Designing a minibinder against a Lysobacter SMI1/KNR4 family protein

Target sequence: MAPVQAWFGAAFSAPVLAALVAQGDRFLDDRIRLYAPDELIERNATYESRDYCPGYLAIGDDSGGRAIMIDPRLPDPPVYVVDHGAMTADAFEALAPALSAWLHGR

Starting binder: HRTPEERKELLIKIIKHIIDDIIAYIFYIIRNAREGGVEGADEIAEKAEEIIEEAKAETDGGLEEAKEAAARLLAYQKELAEELQ

Predicted starting complex, target first:
Amino acid sequence: MAPVQAWFGAAFSAPVLAALVAQGDRFLDDRIRLYAPDELIERNATYESRDYCPGYLAIGDDSGGRAIMIDPRLPDPPVYVVDHGAMTADAFEALAPALSAWLHGR
Amino acid sequence: HRTPEERKELLIKIIKHIIDDIIAYIFYIIRNAREGGVEGADEIAEKAEEIIEEAKAETDGGLEEAKEAAARLLAYQKELAEELQ
Repeated sequence: MAPVQAWFGAAFSAPVLAALVAQGDRFLDDRIRLYAPDELIERNATYESRDYCPGYLAIGDDSGGRAIMIDPRLPDPPVYVVDHGAMTADAFEALAPALSAWLHGR
Repeated sequence: HRTPEERKELLIKIIKHIIDDIIAYIFYIIRNAREGGVEGADEIAEKAEEIIEEAKAETDGGLEEAKEAAARLLAYQKELAEELQ
């Protein structure tokens, strides 16, 4: 995860680091795919998320053209979804108030 | 900070990633169906491969062709998920 934090330009919170390592590279029951840690830089660089959504990281997608976005610096960030064609924080739709709540039992 | 041509190239790249994501879920649900012993899953897999190859070929036509291919694959993905439930 050190390369991903260096690429992003800030340290991630310890809970987010643990979640990304533990949860990555799998499909959830609602068509959501979570990225493996070694895919995060390539995926976010392709979307240019540092430029279009500064302060947010794409951690997965919905298998249908939308990205799952969090602020990885927060200890338990809200979870958002956004269409790849309109990647801006103004277009974020809330999925859950906290990453821990969103991942619980999944 | 991109020219119109560079932006078009970026959009095509993004759509190809979206297409790959759509396809990954198609293969995931077909694999689950085959492992679960669903009748007709092998025939569905063969048809899916043909549809996917056709759609991938369409993406070489440019931005609008890539958008149309993604939309067609997504519609197919949703239909297939309903069929294999």

Every structure and binding outcome here is a computed prediction, not a measurement.

Consider replacing binder isoleucine 18 with valine and tyrosine 25 with histidine. Ile18 packs against target Gly65 and His84, and Tyr25 against target Phe27, Arg31 and Ser63. Does binding rise, fall or hold? It is predicted to fall sharply, with no reliable docking, so the starting design remains the incumbent. Both replacements are smaller and may leave gaps, though either could be responsible.

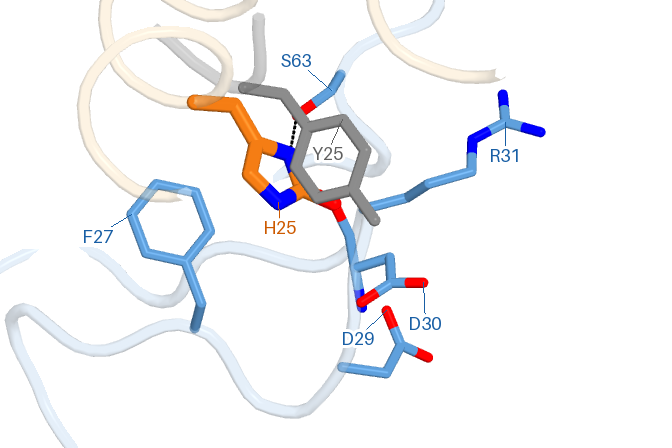
Tyrosine 25 to histidine near target Phe27, Arg31 and Ser63, with the old side chain gray, the new one orange and target residues blue. Dashes in these pictures mark polar contacts in a single prediction; only those that persist from model to model count as bonds in the text.

Binder Lys16 has no lasting contact with the target. Should I worry about changing lysine 16 to arginine? No, predicted binding is about the same, and the incumbent stays. Arginine keeps the charge and also makes no lasting contact. Binder Gln77 loses a hydrogen bond to target Arg31, apparently at little cost.

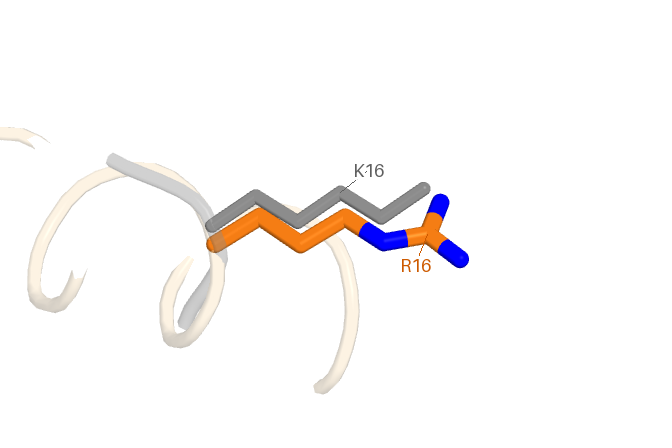
Lysine 16 to arginine, with no target residue close enough to draw.

Binder Ala24 only grazes target Phe27 and Arg33, while the binder's own Phe27 makes no stable contact. With alanine 24 to leucine and phenylalanine 27 to aspartate, does the binder hold on as well? Yes, and better in the model, so this becomes the incumbent. Leu24 packs against target Arg33, while Asp27 stays out of the interface. Leucine's longer reach is a plausible reason, but the round does not separate the replacements.

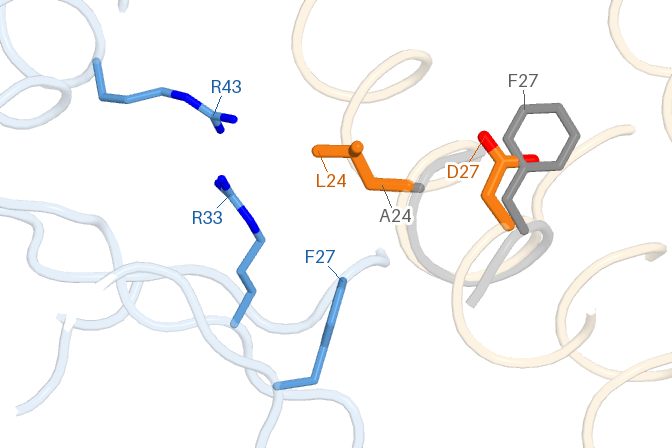
Alanine 24 to leucine and phenylalanine 27 to aspartate, near target Phe27, Arg33 and Arg43.

Binder Ile22 just brushes target Ser63. Does isoleucine 22 to leucine undermine the incumbent? Yes, predicted binding drops steeply, and no dependable pose emerges. So light a contact does not explain this; the shifted branch may disturb the binder's own packing.

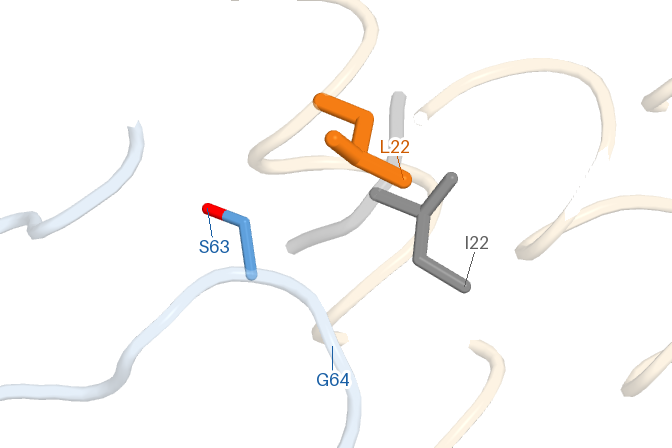
Isoleucine 22 to leucine, near target Ser63 and Gly64.

I need a binder at least as good as the incumbent, whose Tyr28 rests on target Phe27 and Leu74 on target Gly64. Does tyrosine 28 to arginine with leucine 74 to tyrosine clear that bar? No, it is predicted to fall far short, and its placement is uncertain. Losing an aromatic partner for target Phe27 could be costly, as could crowding target Gly64.

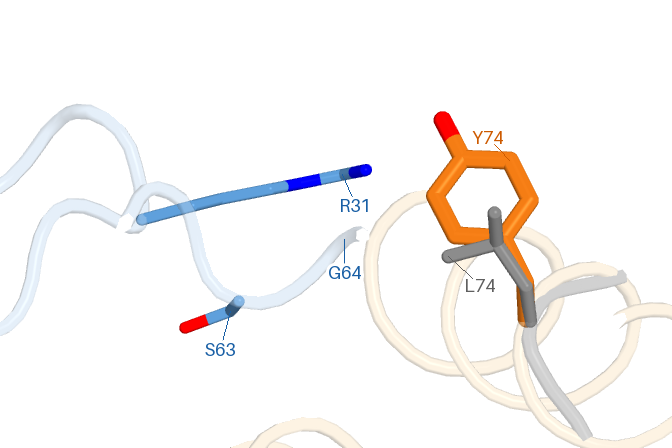
Leucine 74 to tyrosine, overlaid on the earlier pose, near target Arg31, Ser63 and Gly64.

Binder Leu24 lies against target Arg33. Does leucine 24 to phenylalanine improve or worsen binding? It worsens predicted binding greatly, leaving no convincing complex. A rigid ring may not fit where leucine does.

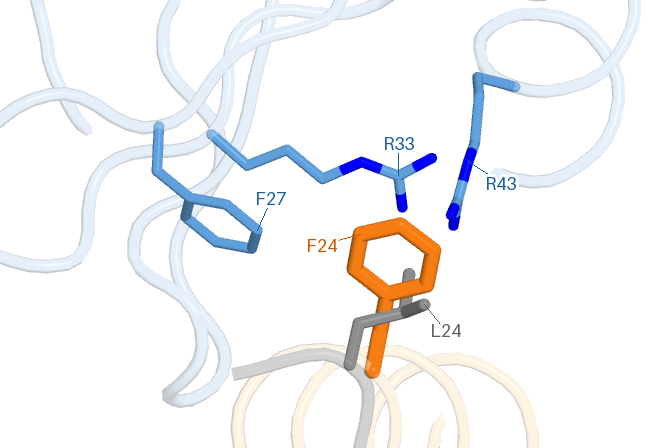
Leucine 24 to phenylalanine, near target Phe27, Arg33 and Arg43.

Take leucine 74 to glycine, at the binder position covering target Gly64. Is binding raised, lowered or preserved? The prediction is much lower, without a trustworthy pose. Glycine removes the packing side chain and tends to loosen helices. Together with the tyrosine variant, this suggests a need for moderate bulk.

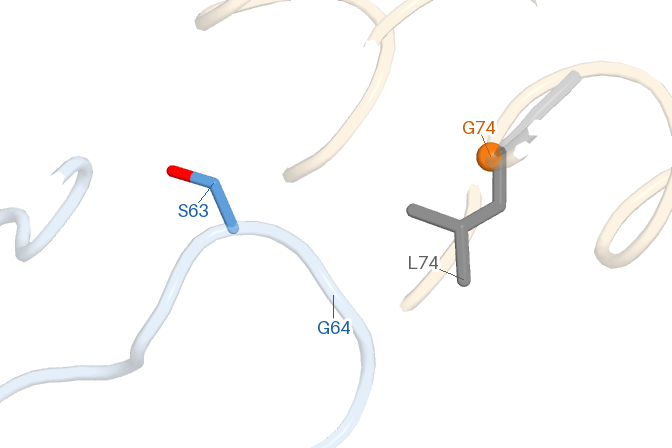
Leucine 74 to glycine, overlaid on the earlier pose, near target Ser63 and Gly64.

Binder Ile23 has no regular partner on the target. Might isoleucine 23 to threonine wreck binding? No, it is expected to enhance it, and the variant becomes the incumbent. Thr23 has no partner either, but neighboring Leu24 now also packs against target Phe27. The benefit is probably indirect, perhaps from a small shift in the helix.

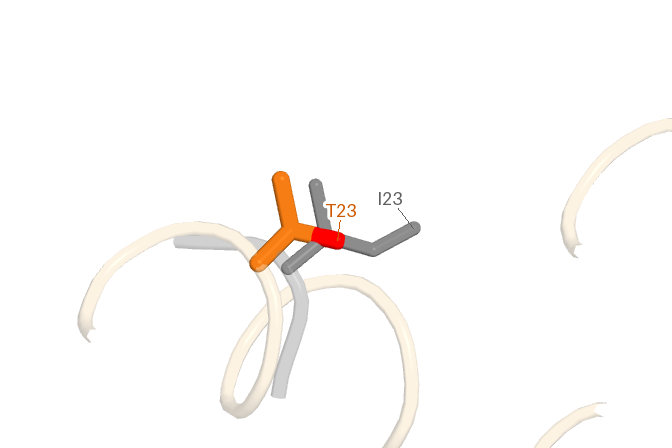
Isoleucine 23 to threonine, with no target residue close enough to draw.

Binder Arg2 forms a salt bridge with target Glu48, and Asp21 bridges to target Arg33 and Arg43 while lying against target Asp61. After arginine 2 to leucine and aspartate 21 to glutamate, is the grip as good? No, the modelled grip is far weaker. Leu2 loses contact, and Glu21 trades its salt bridges for hydrogen bonds to target Tyr47 and His84, still beside Asp61. Binder His17 also loses its hydrogen bond to target Glu42. Lost charge pairing at either replaced position could explain the drop.

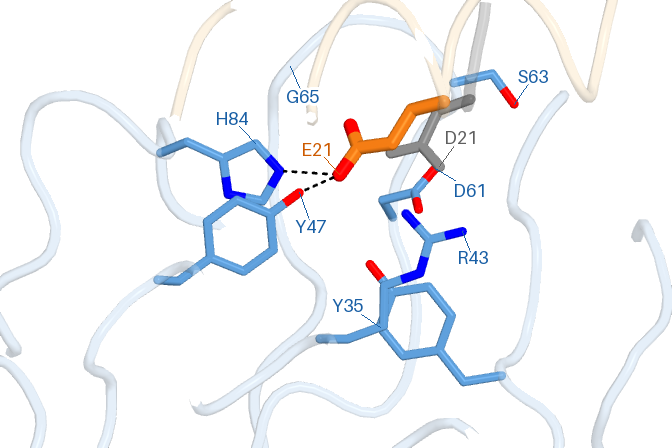
Aspartate 21 to glutamate, near target Arg43, Tyr47, Asp61 and His84.

Binder Arg7 skims target Glu48 and Tyr52, and Lys78 skims target Arg31. Do arginine 7 to glutamate and lysine 78 to arginine undercut the incumbent? No, they are predicted to build on it, and both are carried forward. Glu7 makes no lasting contact, Arg78 packs against target Arg31 despite their shared positive charge, and binder Gln77 loses its hydrogen bond to that arginine. Flat arginine tips can stack, which may help, but neither replacement is tested alone.

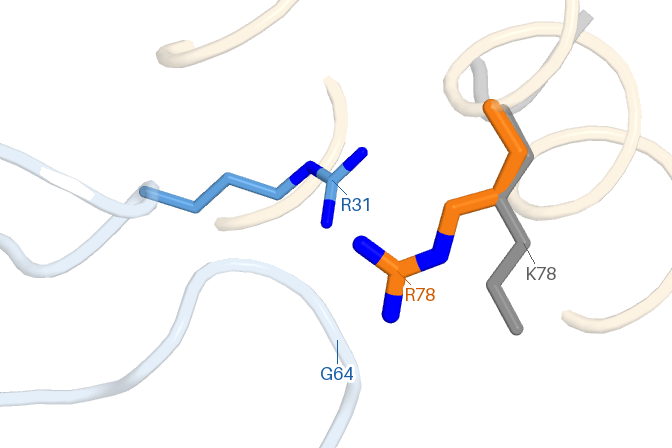
Lysine 78 to arginine, near target Arg31 and Gly64.

Binder Tyr25 sits against target Phe27, Arg31 and Ser63, and Gln77 hydrogen bonds to that serine's backbone. Can tyrosine 25 to leucine with glutamine 77 to leucine match the incumbent? No, it falls far below in the prediction and finds no reliable pose. Leucine offers neither a broad ring nor a hydrogen-bonding side chain, and either loss might matter.

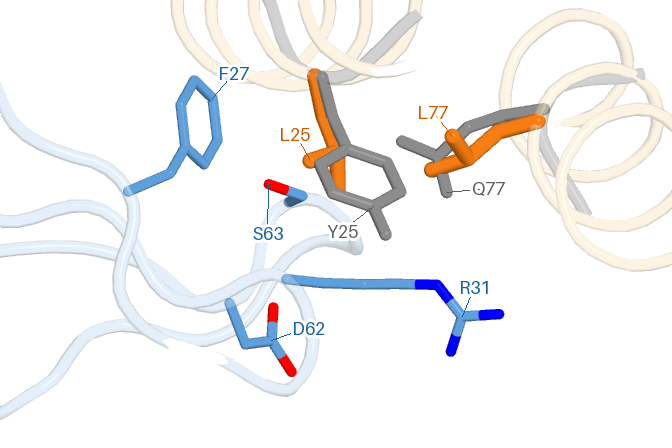
Tyrosine 25 to leucine and glutamine 77 to leucine, overlaid on the earlier pose, near target Phe27, Arg31 and Ser63.

Binder Arg2 pairs with target Glu48, while His17 hydrogen bonds to target Glu42 and Arg43 and packs against Arg43 and Thr46. Do arginine 2 to lysine and histidine 17 to methionine help or hurt? They hurt predicted binding. Lys2 keeps the salt bridge, and Met17 keeps the packing but not the hydrogen bonds. Binder Lys13 also loses its salt bridge to target Glu42. Methionine is the likelier cause, though this is not isolated.

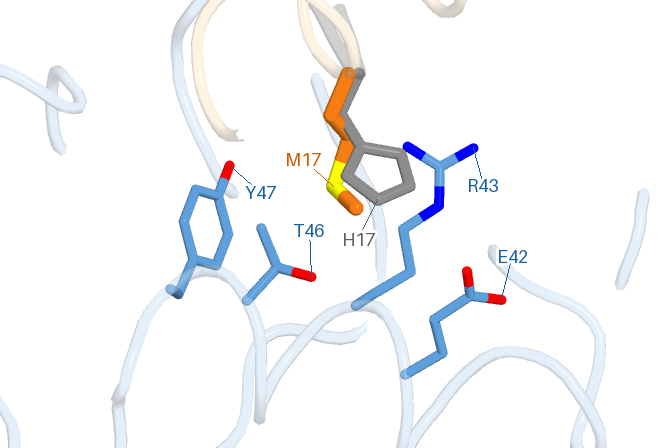
Histidine 17 to methionine, near target Glu42, Arg43, Thr46 and Tyr47.

Consider arginine 2 to methionine with arginine 78 to serine, replacing the binder's partners for target Glu48 and Arg31, respectively. Which way does binding go? Far down, by prediction. Met2 only brushes target Tyr52, Ser78 scarcely reaches target Arg31, and binder Lys13 loses target Glu42 and Thr46. The lost salt bridges and reduced packing may all contribute.

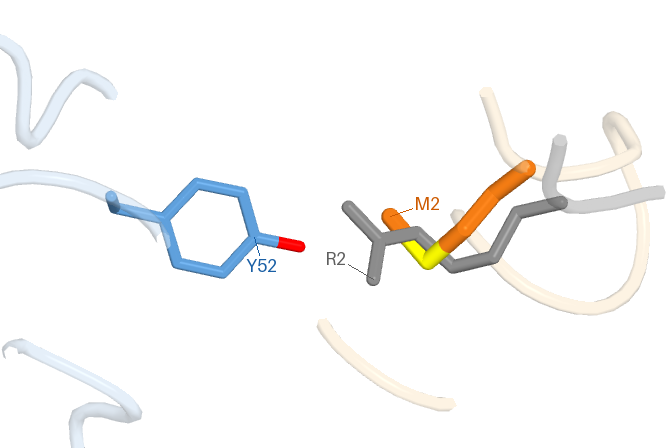
Arginine 2 to methionine near target Tyr52, with the old binder overlaid on the new pose.

Binder Asp21 pairs with target Arg43 but sits close to the like-charged target Asp61. Is aspartate 21 to asparagine cause for concern? Yes, binding is predicted to worsen greatly. Asn21 hydrogen bonds to target Arg43, Tyr47 and Asp61, but the salt bridge is gone, as is that between binder Lys13 and target Glu42. Attraction to Arg43 seems to outweigh repulsion from Asp61, and the glutamate variant hints that length matters too.

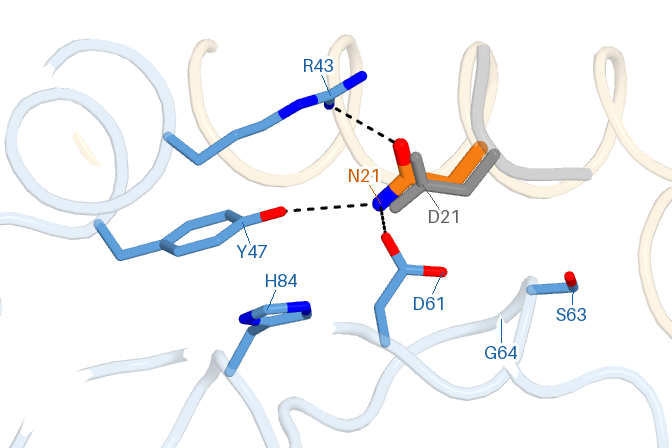
Aspartate 21 to asparagine, near target Arg43, Tyr47 and Asp61.

Binder Leu24 nestles against target Phe27 and Arg33. Does the leucine 24 to tyrosine variant hold on as well? No, it is modelled to hold much less well. Tyr24 keeps both partners and hydrogen bonds to target Asp25, but binder Lys13 and His17 lose their bonds to target Glu42. As with phenylalanine, the ring may be too bulky, displacing the helix.

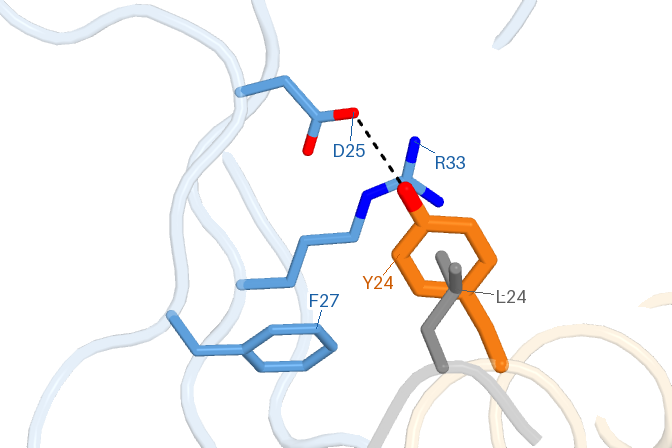
Leucine 24 to tyrosine, near target Asp25, Phe27 and Arg33.

Binder Leu10 leans on target Thr46, and Leu24 on target Phe27 and Arg33. Do leucine 10 to lysine and leucine 24 to isoleucine weaken the incumbent? Yes, predicted binding is worse. Lys10 gains a salt bridge to target Glu48 but leaves Thr46, Ile24 retains only target Phe27, and binder Lys13 loses target Glu42 and Thr46. The new charge pair apparently cannot repay these losses, whichever replacement drives them.

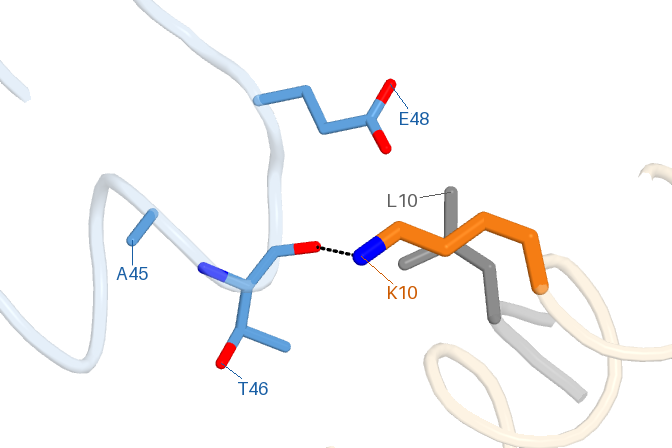
Leucine 10 to lysine, near target Ala45, Thr46 and Glu48.

Binder Gln77 hydrogen bonds to the backbone of target Ser63. Does glutamine 77 to tryptophan meet the incumbent's standard? No, it is predicted to miss by a wide margin, with no credible docking. Like leucine earlier, tryptophan probably cannot reproduce that bond, and it may also crowd the loop.

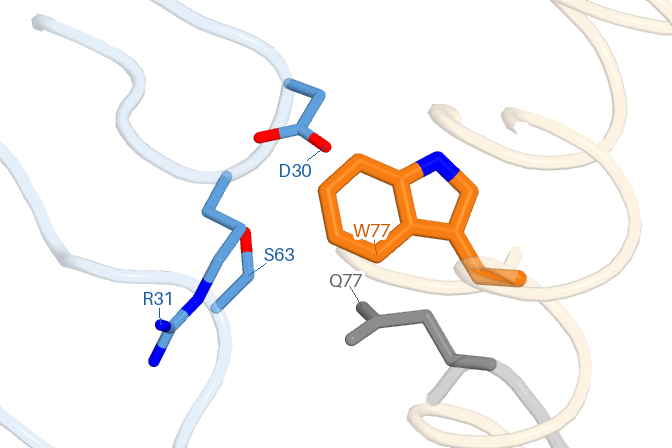
Glutamine 77 to tryptophan, near target Asp30, Arg31 and Ser63.

The best design carries arginine 7 to glutamate, isoleucine 23 to threonine, alanine 24 to leucine, phenylalanine 27 to aspartate and lysine 78 to arginine. It is predicted to bind far better than the start, with a confidently modelled interface.

Final binder: HRTPEEEKELLIKIIKHIIDDITLYIDYIIRNAREGGVEGADEIAEKAEEIIEEAKAETDGGLEEAKEAAARLLAYQRELAEELQ

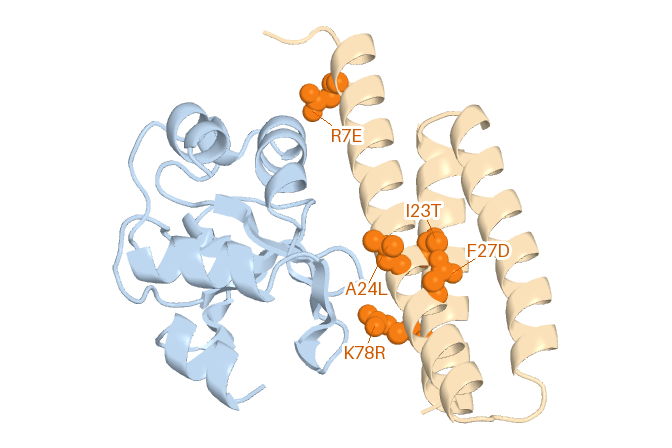
The final complex, with the target pale blue, the binder pale orange and side chains that differ from the start as orange spheres.

What does this target want from a binder? The predictions favor a first helix with a short, negative Asp21 facing target Arg43, a hydrogen-bonding His17 beside target Glu42 and Arg43, and a positive Lys13 reaching Glu42. A positive charge at binder position 2 appears to suit target Glu48. For packing, they favor binder Leu10, Ile14 and Ile18 against target Thr46, Tyr47 and Gly65/His84, respectively, with Leu24 and the aromatic Tyr25 and Tyr28 around target Phe27. On the third helix, they favor Leu74 over target Gly64, Gln77 bonding to the backbone of target Ser63, and Arg78 against target Arg31. Many of these preferences rest on paired replacements or contacts alone. The clearest things to avoid in the binder are aromatic rings at 24, a neutral amide at 21, leucine at 22, glycine at 74 and tryptophan at 77.